Side-chain swaps in a nanobody against an Hpt domain-containing protein

The target is an Hpt domain-containing protein from Oxalobacteraceae.

Target sequence: MNTMIYTHCKPALLLDTVGGDREVFLELAEIFVRESTECLAHLTSAAQAGNIVQMGYQSHSLKGTVGPLGANTLTAMLFAIEEECSRKECVCDKQRLARILTELQQVNREMQHYIAHL

Starting nanobody (both chains numbered sequentially, with no antibody scheme): QVQLVESGGALVQPGGSLRLSCAASGFPLVLYPARWYRQAPGKEREWVAGMEPITGDTSYEDSVKGRFTISRDDARNTVYLQMNSLKPEDTAVYYCNVDADGSYWGQGTQVTVSS

Computed backbone of the complex, before any changes:
Amino acid sequence: MNTMIYTHCKPALLLDTVGGDREVFLELAEIFVRESTECLAHLTSAAQAGNIVQMGYQSHSLKGTVGPLGANTLTAMLFAIEEECSRKECVCDKQRLARILTELQQVNREMQHYIAHL
Amino acid sequence: QVQLVESGGALVQPGGSLRLSCAASGFPLVLYPARWYRQAPGKEREWVAGMEPITGDTSYEDSVKGRFTISRDDARNTVYLQMNSLKPEDTAVYYCNVDADGSYWGQGTQVTVSS
């Protein structure tokens, strides 16, 4: 049984949201993967520039992108950055960003596994 | 649409220097491991240098350590290989590689070190 394969996201949540429509699900999943990658690249650039306003915006945007996938761990990481930025206390070093990248990669891996077994 | 294009290969004398470039398109290079490989005539392709995503931590094959430097320009979406103190045994086709959802390679650039 593959009951532990979906620990980083809940792909069934997205499928339920679109009423079981597999074609719409696949289109949305592809968009979410592409947009999440771009958002993380922008968050990384903002952090390197010390741009707290952009860090908050990009962490909020990425949170909204992965939330429909049920990516709760990743959402919590991004919420923490967003909260810190709103208080002008944000310290998002490269190691923290690398951990976010690792979590996003696990979400994407689980999404691809779900797609392959539809 | 992932595309990697190497450039900068040339004929150079022993002890000389070259800088190779690998321009990436279709993805943000900063989020993926970037690597340089080389293949000498009649030999297997061998790893030369690598750079970890985001952190930019570098690693090198022992025979090039101290002579070659990998670097990344995130604004230009380009990875470089600075090669100093070149030796005839460095003669090879040099390839840029990125491991994302698949293994992507450039077409290679020829480096020849000869008197």

Every structure and binding effect described here was computed, and however reasonable they seem, none was measured.

1. The first trial introduced L31M, P53A and T55K, and the modelled interaction became much weaker than in the starting design, which remained the reference. In the nanobody's CDR1, Leu31 had rested against the target's helical surface at Thr37, Leu40, Ala41 and Leu101. In CDR2, Pro53 had met target Leu101, and Thr55 target Lys94. The variant could not be placed reliably. Losing proline's rigidity or putting one lysine beside another could each have hurt, but the swaps cannot be separated.

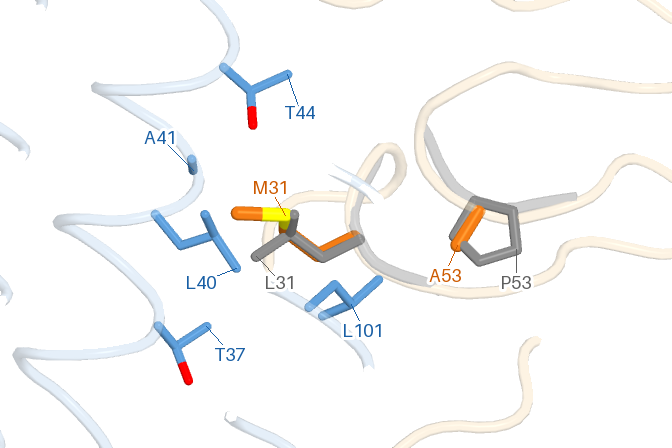
L31M and P53A near target Thr37, Leu40, Ala41 and Leu101, with the variant laid onto the earlier pose (old side chains gray, new ones orange, target residues blue). Here and below, any dashes link polar atoms that lie close in one sampled model; some don't hold up in repeat predictions, and the text doesn't count them.

2. L31V with I54L also left the modelled interaction far weaker, with no dependable pose. The nanobody's Ile54 had lain against target Lys94, Leu97 and Leu101. Leucine is just as large and hydrophobic but branches one carbon farther out, so this patch may be sensitive to shape. The simultaneous shortening of nanobody residue 31 left the cause open.

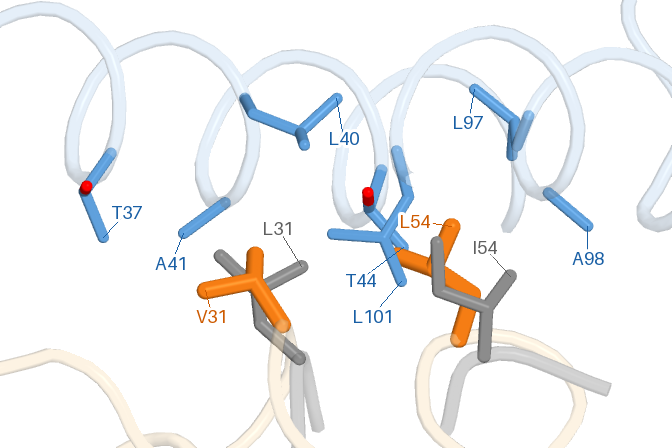
I54L and L31V with target Thr37, Leu40, Ala41, Leu97 and Leu101.

3. Pairing L31V with Y32S strengthened the modelled interaction, and both swaps entered the reference. The nanobody's Val31 kept target Leu40 and Ala41 but gave up Thr37 and Leu101. Its Tyr32 had only grazed Thr37, and Ser32 made no lasting contact. Elsewhere in CDR1, Phe27 gained target Thr37, Pro28 gained Glu38 and Val30 gained Ala41, so the smaller side chains may have let the loop settle more closely. Valine's acceptability here also cast suspicion on I54L in trial 2.

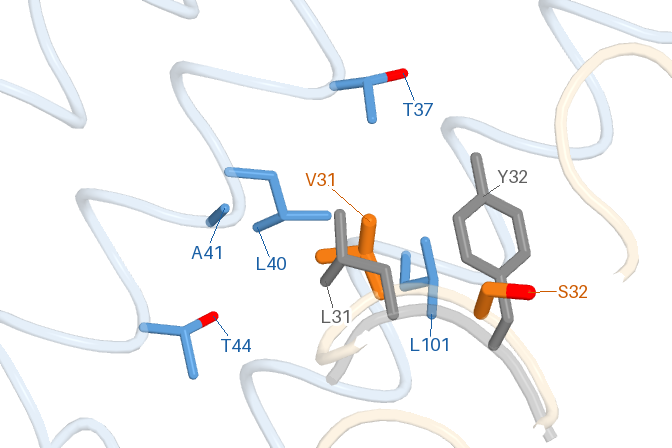
L31V and Y32S with target Thr37, Leu40, Ala41, Thr44 and Leu101.

4. After V30I, I54V and T55E, the modelled interaction was much weaker and the binding mode uncertain. The nanobody's Val30 had sat on target Ala41, where a longer side chain might be crowded. Trimming its Ile54 to valine removed carbon from the contact with target Lys94, Leu97 and Leu101. Thr55 had only brushed target Lys94, Gln95 and Ala98, and any attraction between glutamate and that lysine did not rescue the combination.

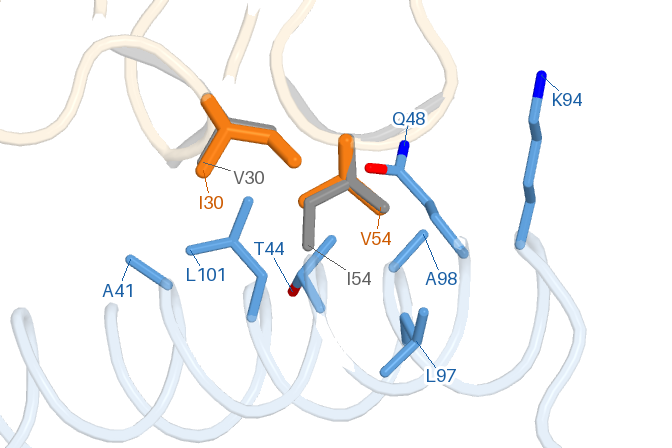
I54V and V30I with target Ala41, Thr44, Lys94, Leu97 and Leu101.

5. V31T and I54W sharply weakened the modelled interaction. Threonine has nearly valine's shape, but it brought a hydroxyl to where the nanobody's Val31 had met nonpolar target Leu40 and Ala41. Tryptophan is far bulkier than the isoleucine that had fitted against target Leu97 and Leu101. Either mismatch was plausible, and no reliable pose emerged to distinguish them.

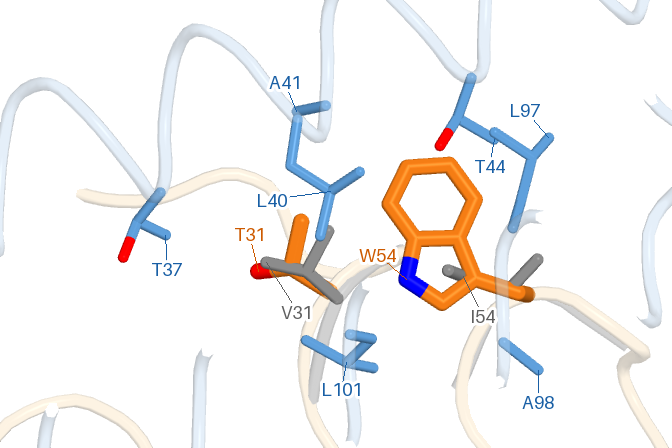
I54W and V31T near target Leu40, Ala41, Leu97 and Leu101, with the variant overlaid on the earlier pose.

6. With P28Y and D101F, the modelled interaction was essentially unchanged, and neither swap was kept. The nanobody's Pro28 had touched target Thr37, Glu38 and Ala41. Tyr28 retained the last two and hydrogen-bonded to target His42. In CDR3, Asp101 had held no steady contact, whereas Phe101 reached target Val33, Thr37 and Asn108. The nanobody's Phe27 lost Thr37, however, so gains and losses may have cancelled.

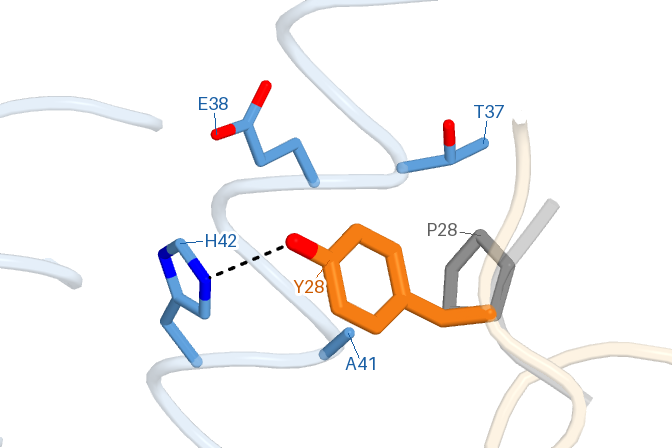
P28Y with target Thr37, Glu38, Ala41 and His42.

7. Combining P28Y with I54P made the modelled interaction much weaker, and the complex was no longer well defined. Tyrosine at nanobody position 28 had been accommodated in trial 6, albeit alongside Phe101, which made I54P the likelier cause. Proline restricts the backbone and lacks the reach with which isoleucine had covered target Lys94, Leu97 and Leu101.

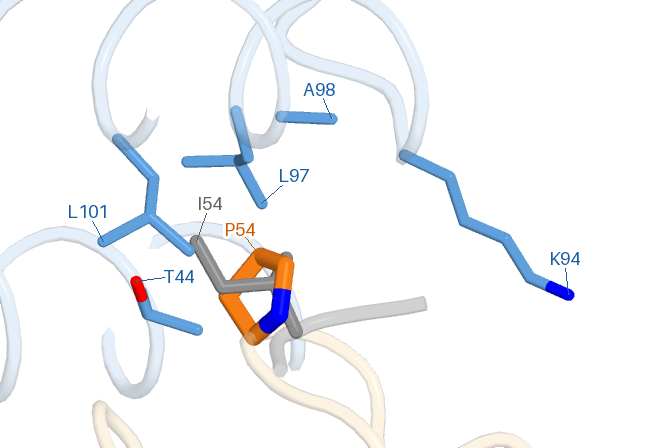
I54P with target Lys94, Leu97, Ala98 and Leu101.

8. The swaps V30A, V31A and T55K produced a far weaker modelled interaction, without a trustworthy pose. The nanobody's two valines had together covered target Leu40 and Ala41, and alanines offer much less hydrophobic surface. As in trial 1, lysine at nanobody position 55 also placed a positive charge near target Lys94. Both effects may have contributed.

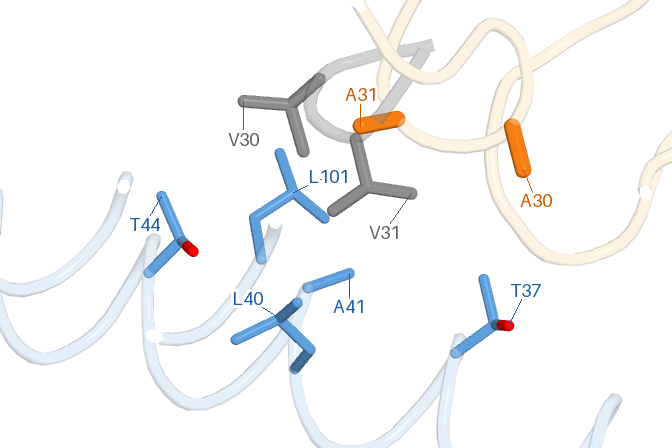
V31A and V30A with target Thr37, Leu40, Ala41 and Thr44.

9. The modelled interaction weakened greatly with P28D and V31L, and no convincing placement was found. Aspartate put a negative charge where the nanobody's Pro28 had touched target Glu38, which suggested repulsion. Leucine at nanobody position 31 had been compatible with a pose in the starting design, though restoring it may have undone the closer CDR1 fit of trial 3.

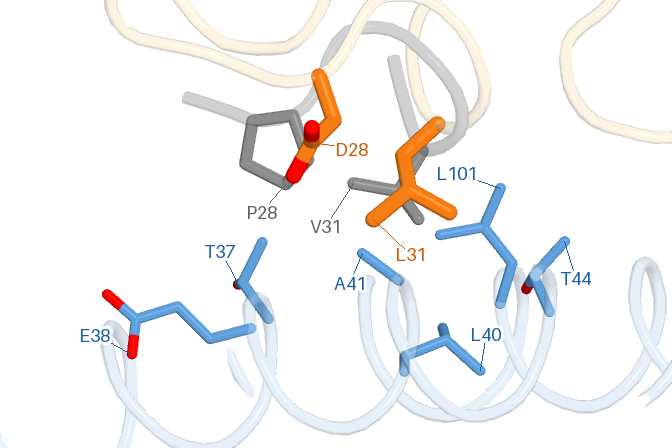
V31L and P28D with target Thr37, Glu38, Leu40 and Ala41.

10. P28Y, P53R and I54L together gave a much weaker modelled interaction. The variant had no settled pose, but since Tyr28 had been tolerated once, the CDR2 swaps were the stronger suspects. Arginine placed a long, charged side chain where the nanobody's compact Pro53 had met target Leu101, while leucine reshaped the neighbouring contact with that same residue.

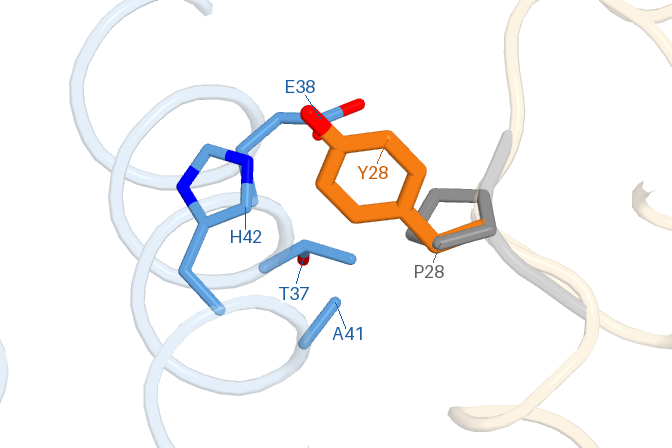
P28Y near target Thr37, Glu38, Ala41 and His42, with the variant superposed on the earlier pose.

11. With P28R and T55L, the modelled interaction again fell far below the reference. On chemistry alone, arginine at nanobody position 28 might have paired with target Glu38, and leucine might have extended Thr55's glancing contact with target Lys94, Gln95 and Ala98. No reliable pose supported either idea, and the earlier contacts did not explain the loss.

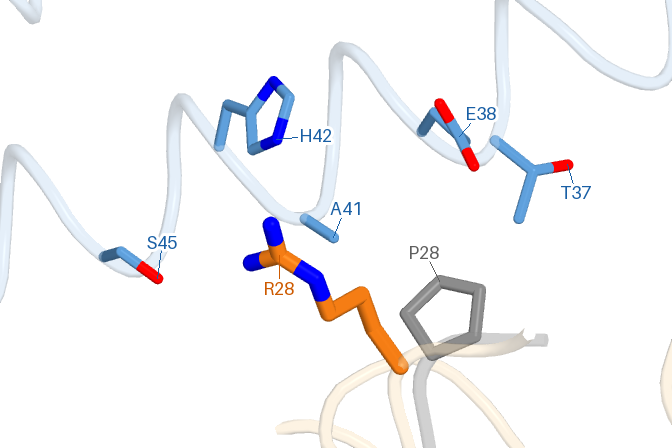
P28R with target Thr37, Glu38, Ala41, His42 and Ser45.

12. V31I plus I54F weakened the modelled interaction severely and left the nanobody's position unresolved. Both swaps preserved hydrophobic character while adding bulk, at nanobody position 31 against target Leu40 and Ala41, and at 54 against target Lys94, Leu97 and Leu101. Fit probably mattered more than extra nonpolar surface at one or both sites.

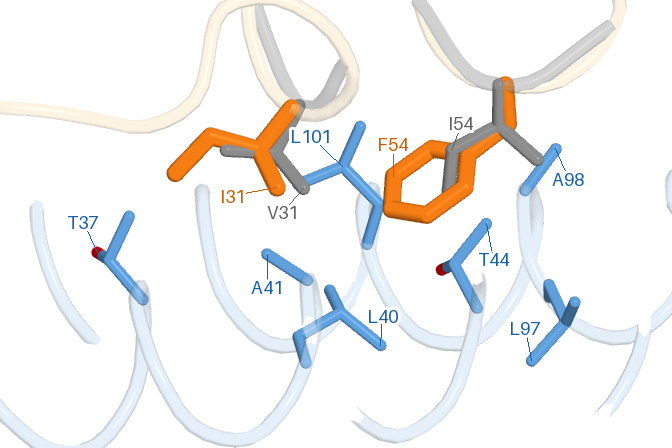
I54F and V31I near target Leu40, Ala41, Leu97 and Leu101, with the variant placed on the earlier pose.

13. A far weaker modelled interaction followed I54L and T55V, again without a credible pose. Valine merely replaced the hydroxyl of the nanobody's Thr55 with a methyl group, at a position that had hardly engaged the target. That added to the case that isoleucine's branching mattered against target Leu97 and Leu101, although the hydroxyl could have helped shape CDR2.

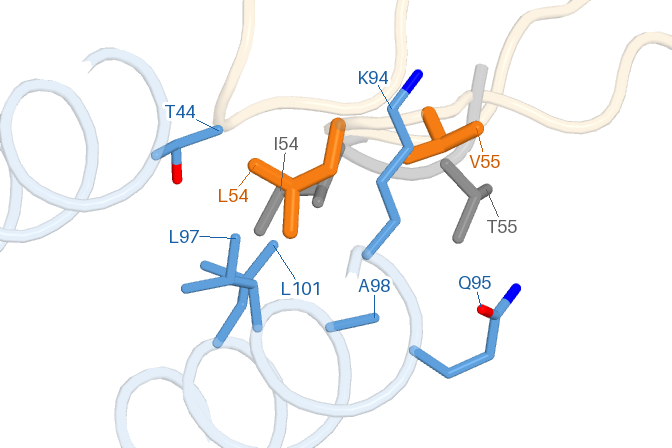
I54L and T55V with target Lys94, Gln95, Leu97, Ala98 and Leu101.

14. When F27W accompanied I54L, the modelled interaction was much weaker and could not be assigned a firm geometry. The nanobody's Phe27 had leaned on target Thr37, and a larger ring may have disturbed CDR1. Still, leucine at nanobody position 54 had now fared badly with several different partners, making it the simpler explanation, though it was never tested alone.

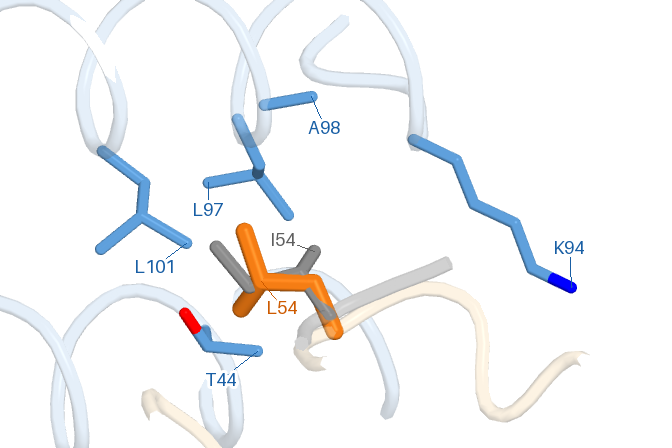
I54L with target Thr44, Lys94, Leu97, Ala98 and Leu101.

15. P28H, S32Y and P33D made the modelled interaction stronger, and the variant became the reference. The nanobody's His28 kept proline's contact with target Ala41, gave up Thr37, and formed hydrogen bonds to Glu38, including one involving backbone. Unlike Ser32, the restored Tyr32 lay against target Thr37 and also hydrogen-bonded to Glu38. Nanobody residue 33 had no steady contact as either proline or aspartate.

Elsewhere, the nanobody's Val31 picked up target Thr37 as Phe27 lost it, and framework Asp74 hydrogen-bonded to target Gln48. Offering hydrogen-bond donors to an acidic side chain plausibly helped, but no single swap could be credited.

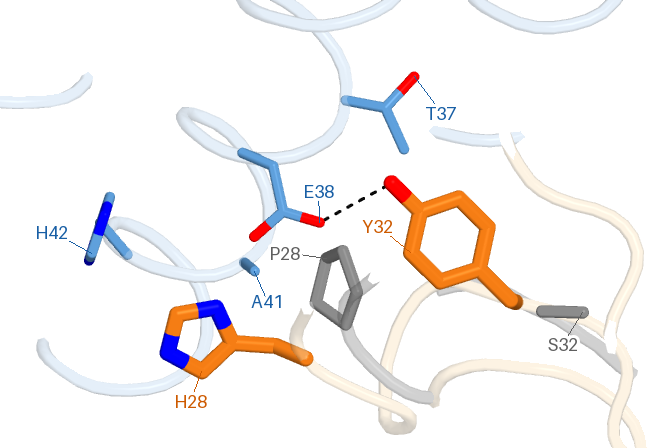
P28H and S32Y with target Thr37, Glu38, Ala41 and His42.

16. A100D and D101F made the modelled interaction much stronger, and both joined the reference. In CDR3, Ala100 had made no lasting contact, while Asp100 hydrogen-bonded to target Gln105. The nanobody's Asp101 had by now formed a salt bridge with target Arg34. Phe101 traded this for broad contact with target Val33, Thr37, Leu101, Leu104, Gln105 and Asn108, a surface whose valine and leucines suit an aromatic ring.

The gain came even though the nanobody's His28 went from hydrogen bonding to simple packing against target Glu38, and Tyr32 lost both Thr37 and Glu38. Phe101 had not reached the target leucines in trial 6, so Asp100 or the altered CDR1 may have helped seat it.

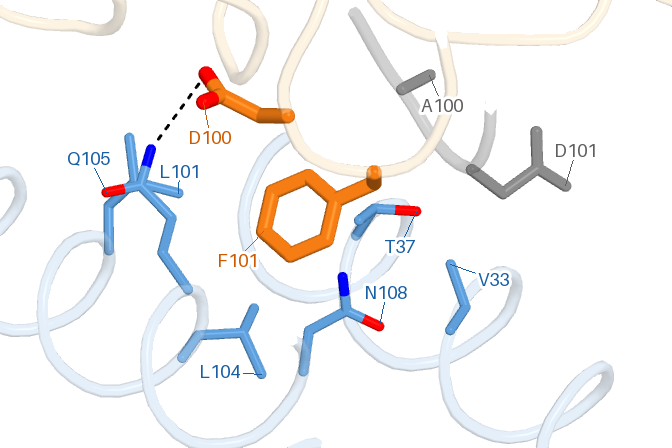
D101F and A100D with target Val33, Thr37, Leu101, Leu104, Gln105 and Asn108, with the old binder laid onto the new pose.

17. V31M, I54L and F101E left the modelled interaction much weaker, with no pose that could be trusted. Glutamate replaced the nanobody's Phe101 ring with a charge beside target Val33, Leu101 and Leu104, which is probably costly to bury. Methionine lengthened the side chain facing target Thr37, Leu40 and Ala41, and the already suspect leucine returned to nanobody position 54. Any of these could have contributed.

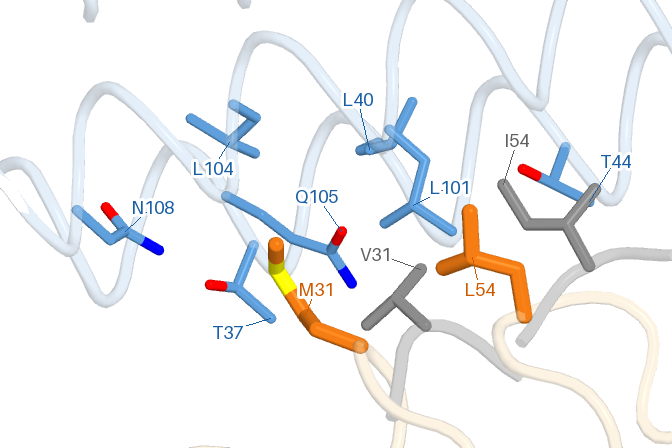
V31M and I54L with target Thr37, Leu40, Thr44, Leu101 and Leu104.

18. D100N with F101H weakened the modelled interaction greatly, and the reference stood. The nanobody's Asn100 did not keep the hydrogen bond to target Gln105. Its His101 touched target Val33 and Arg34 and hydrogen-bonded to the Val33 backbone, but lost Thr37, Leu101, Leu104, Gln105 and Asn108. The nanobody's His28 exchanged packing for renewed hydrogen bonds to target Glu38, and Val30 gained target Thr44. These polar and peripheral gains apparently could not replace the combined CDR3 contacts.

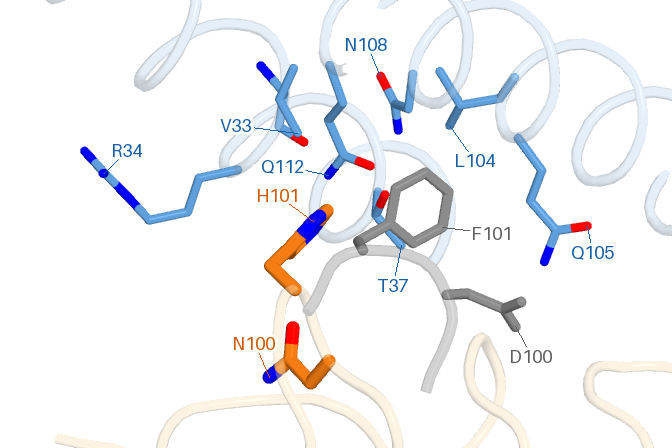
F101H and D100N with target Val33, Arg34, Thr37, Leu104, Gln105 and Asn108.

The best design overall came from trial 16. It differed from the start by P28H, L31V, P33D, A100D and D101F, with Tyr32 restored. Its predicted interface was well defined, and its modelled interaction was much stronger than the starting nanobody's.

Final sequence: QVQLVESGGALVQPGGSLRLSCAASGFHLVVYDARWYRQAPGKEREWVAGMEPITGDTSYEDSVKGRFTISRDDARNTVYLQMNSLKPEDTAVYYCNVDDFGSYWGQGTQVTVSS

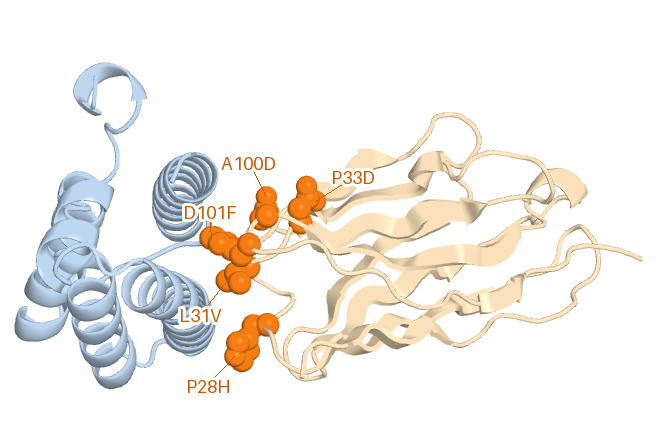
The whole final complex, with the target pale blue, the nanobody pale orange and side chains that differ from the start as orange spheres.

For this target, the predictions favor closely fitted, largely nonpolar contacts from all three loops, with target Leu101 shared between CDR2 and CDR3. In CDR3, they favor phenylalanine at nanobody position 101, spread across target Val33, Thr37, Leu101 and Leu104, together with Asp100 bonding to target Gln105. In CDR2, they favor keeping Pro53 and Ile54 against the patch formed by target Lys94, Leu97 and Leu101. In CDR1, they favor compact valines at 30 and 31 over target Leu40 and Ala41, and histidine at 28 beside target Glu38.

The predictions argue against any tested replacement of the nanobody's Ile54, even leucine, and against polar substitutes for its Phe101. They also discourage aspartate or arginine at nanobody position 28, changing the size or polarity of the two valines, and altering Thr55. Because every trial combined swaps, these preferences are inferences, best supported where the same pattern recurred with different partners.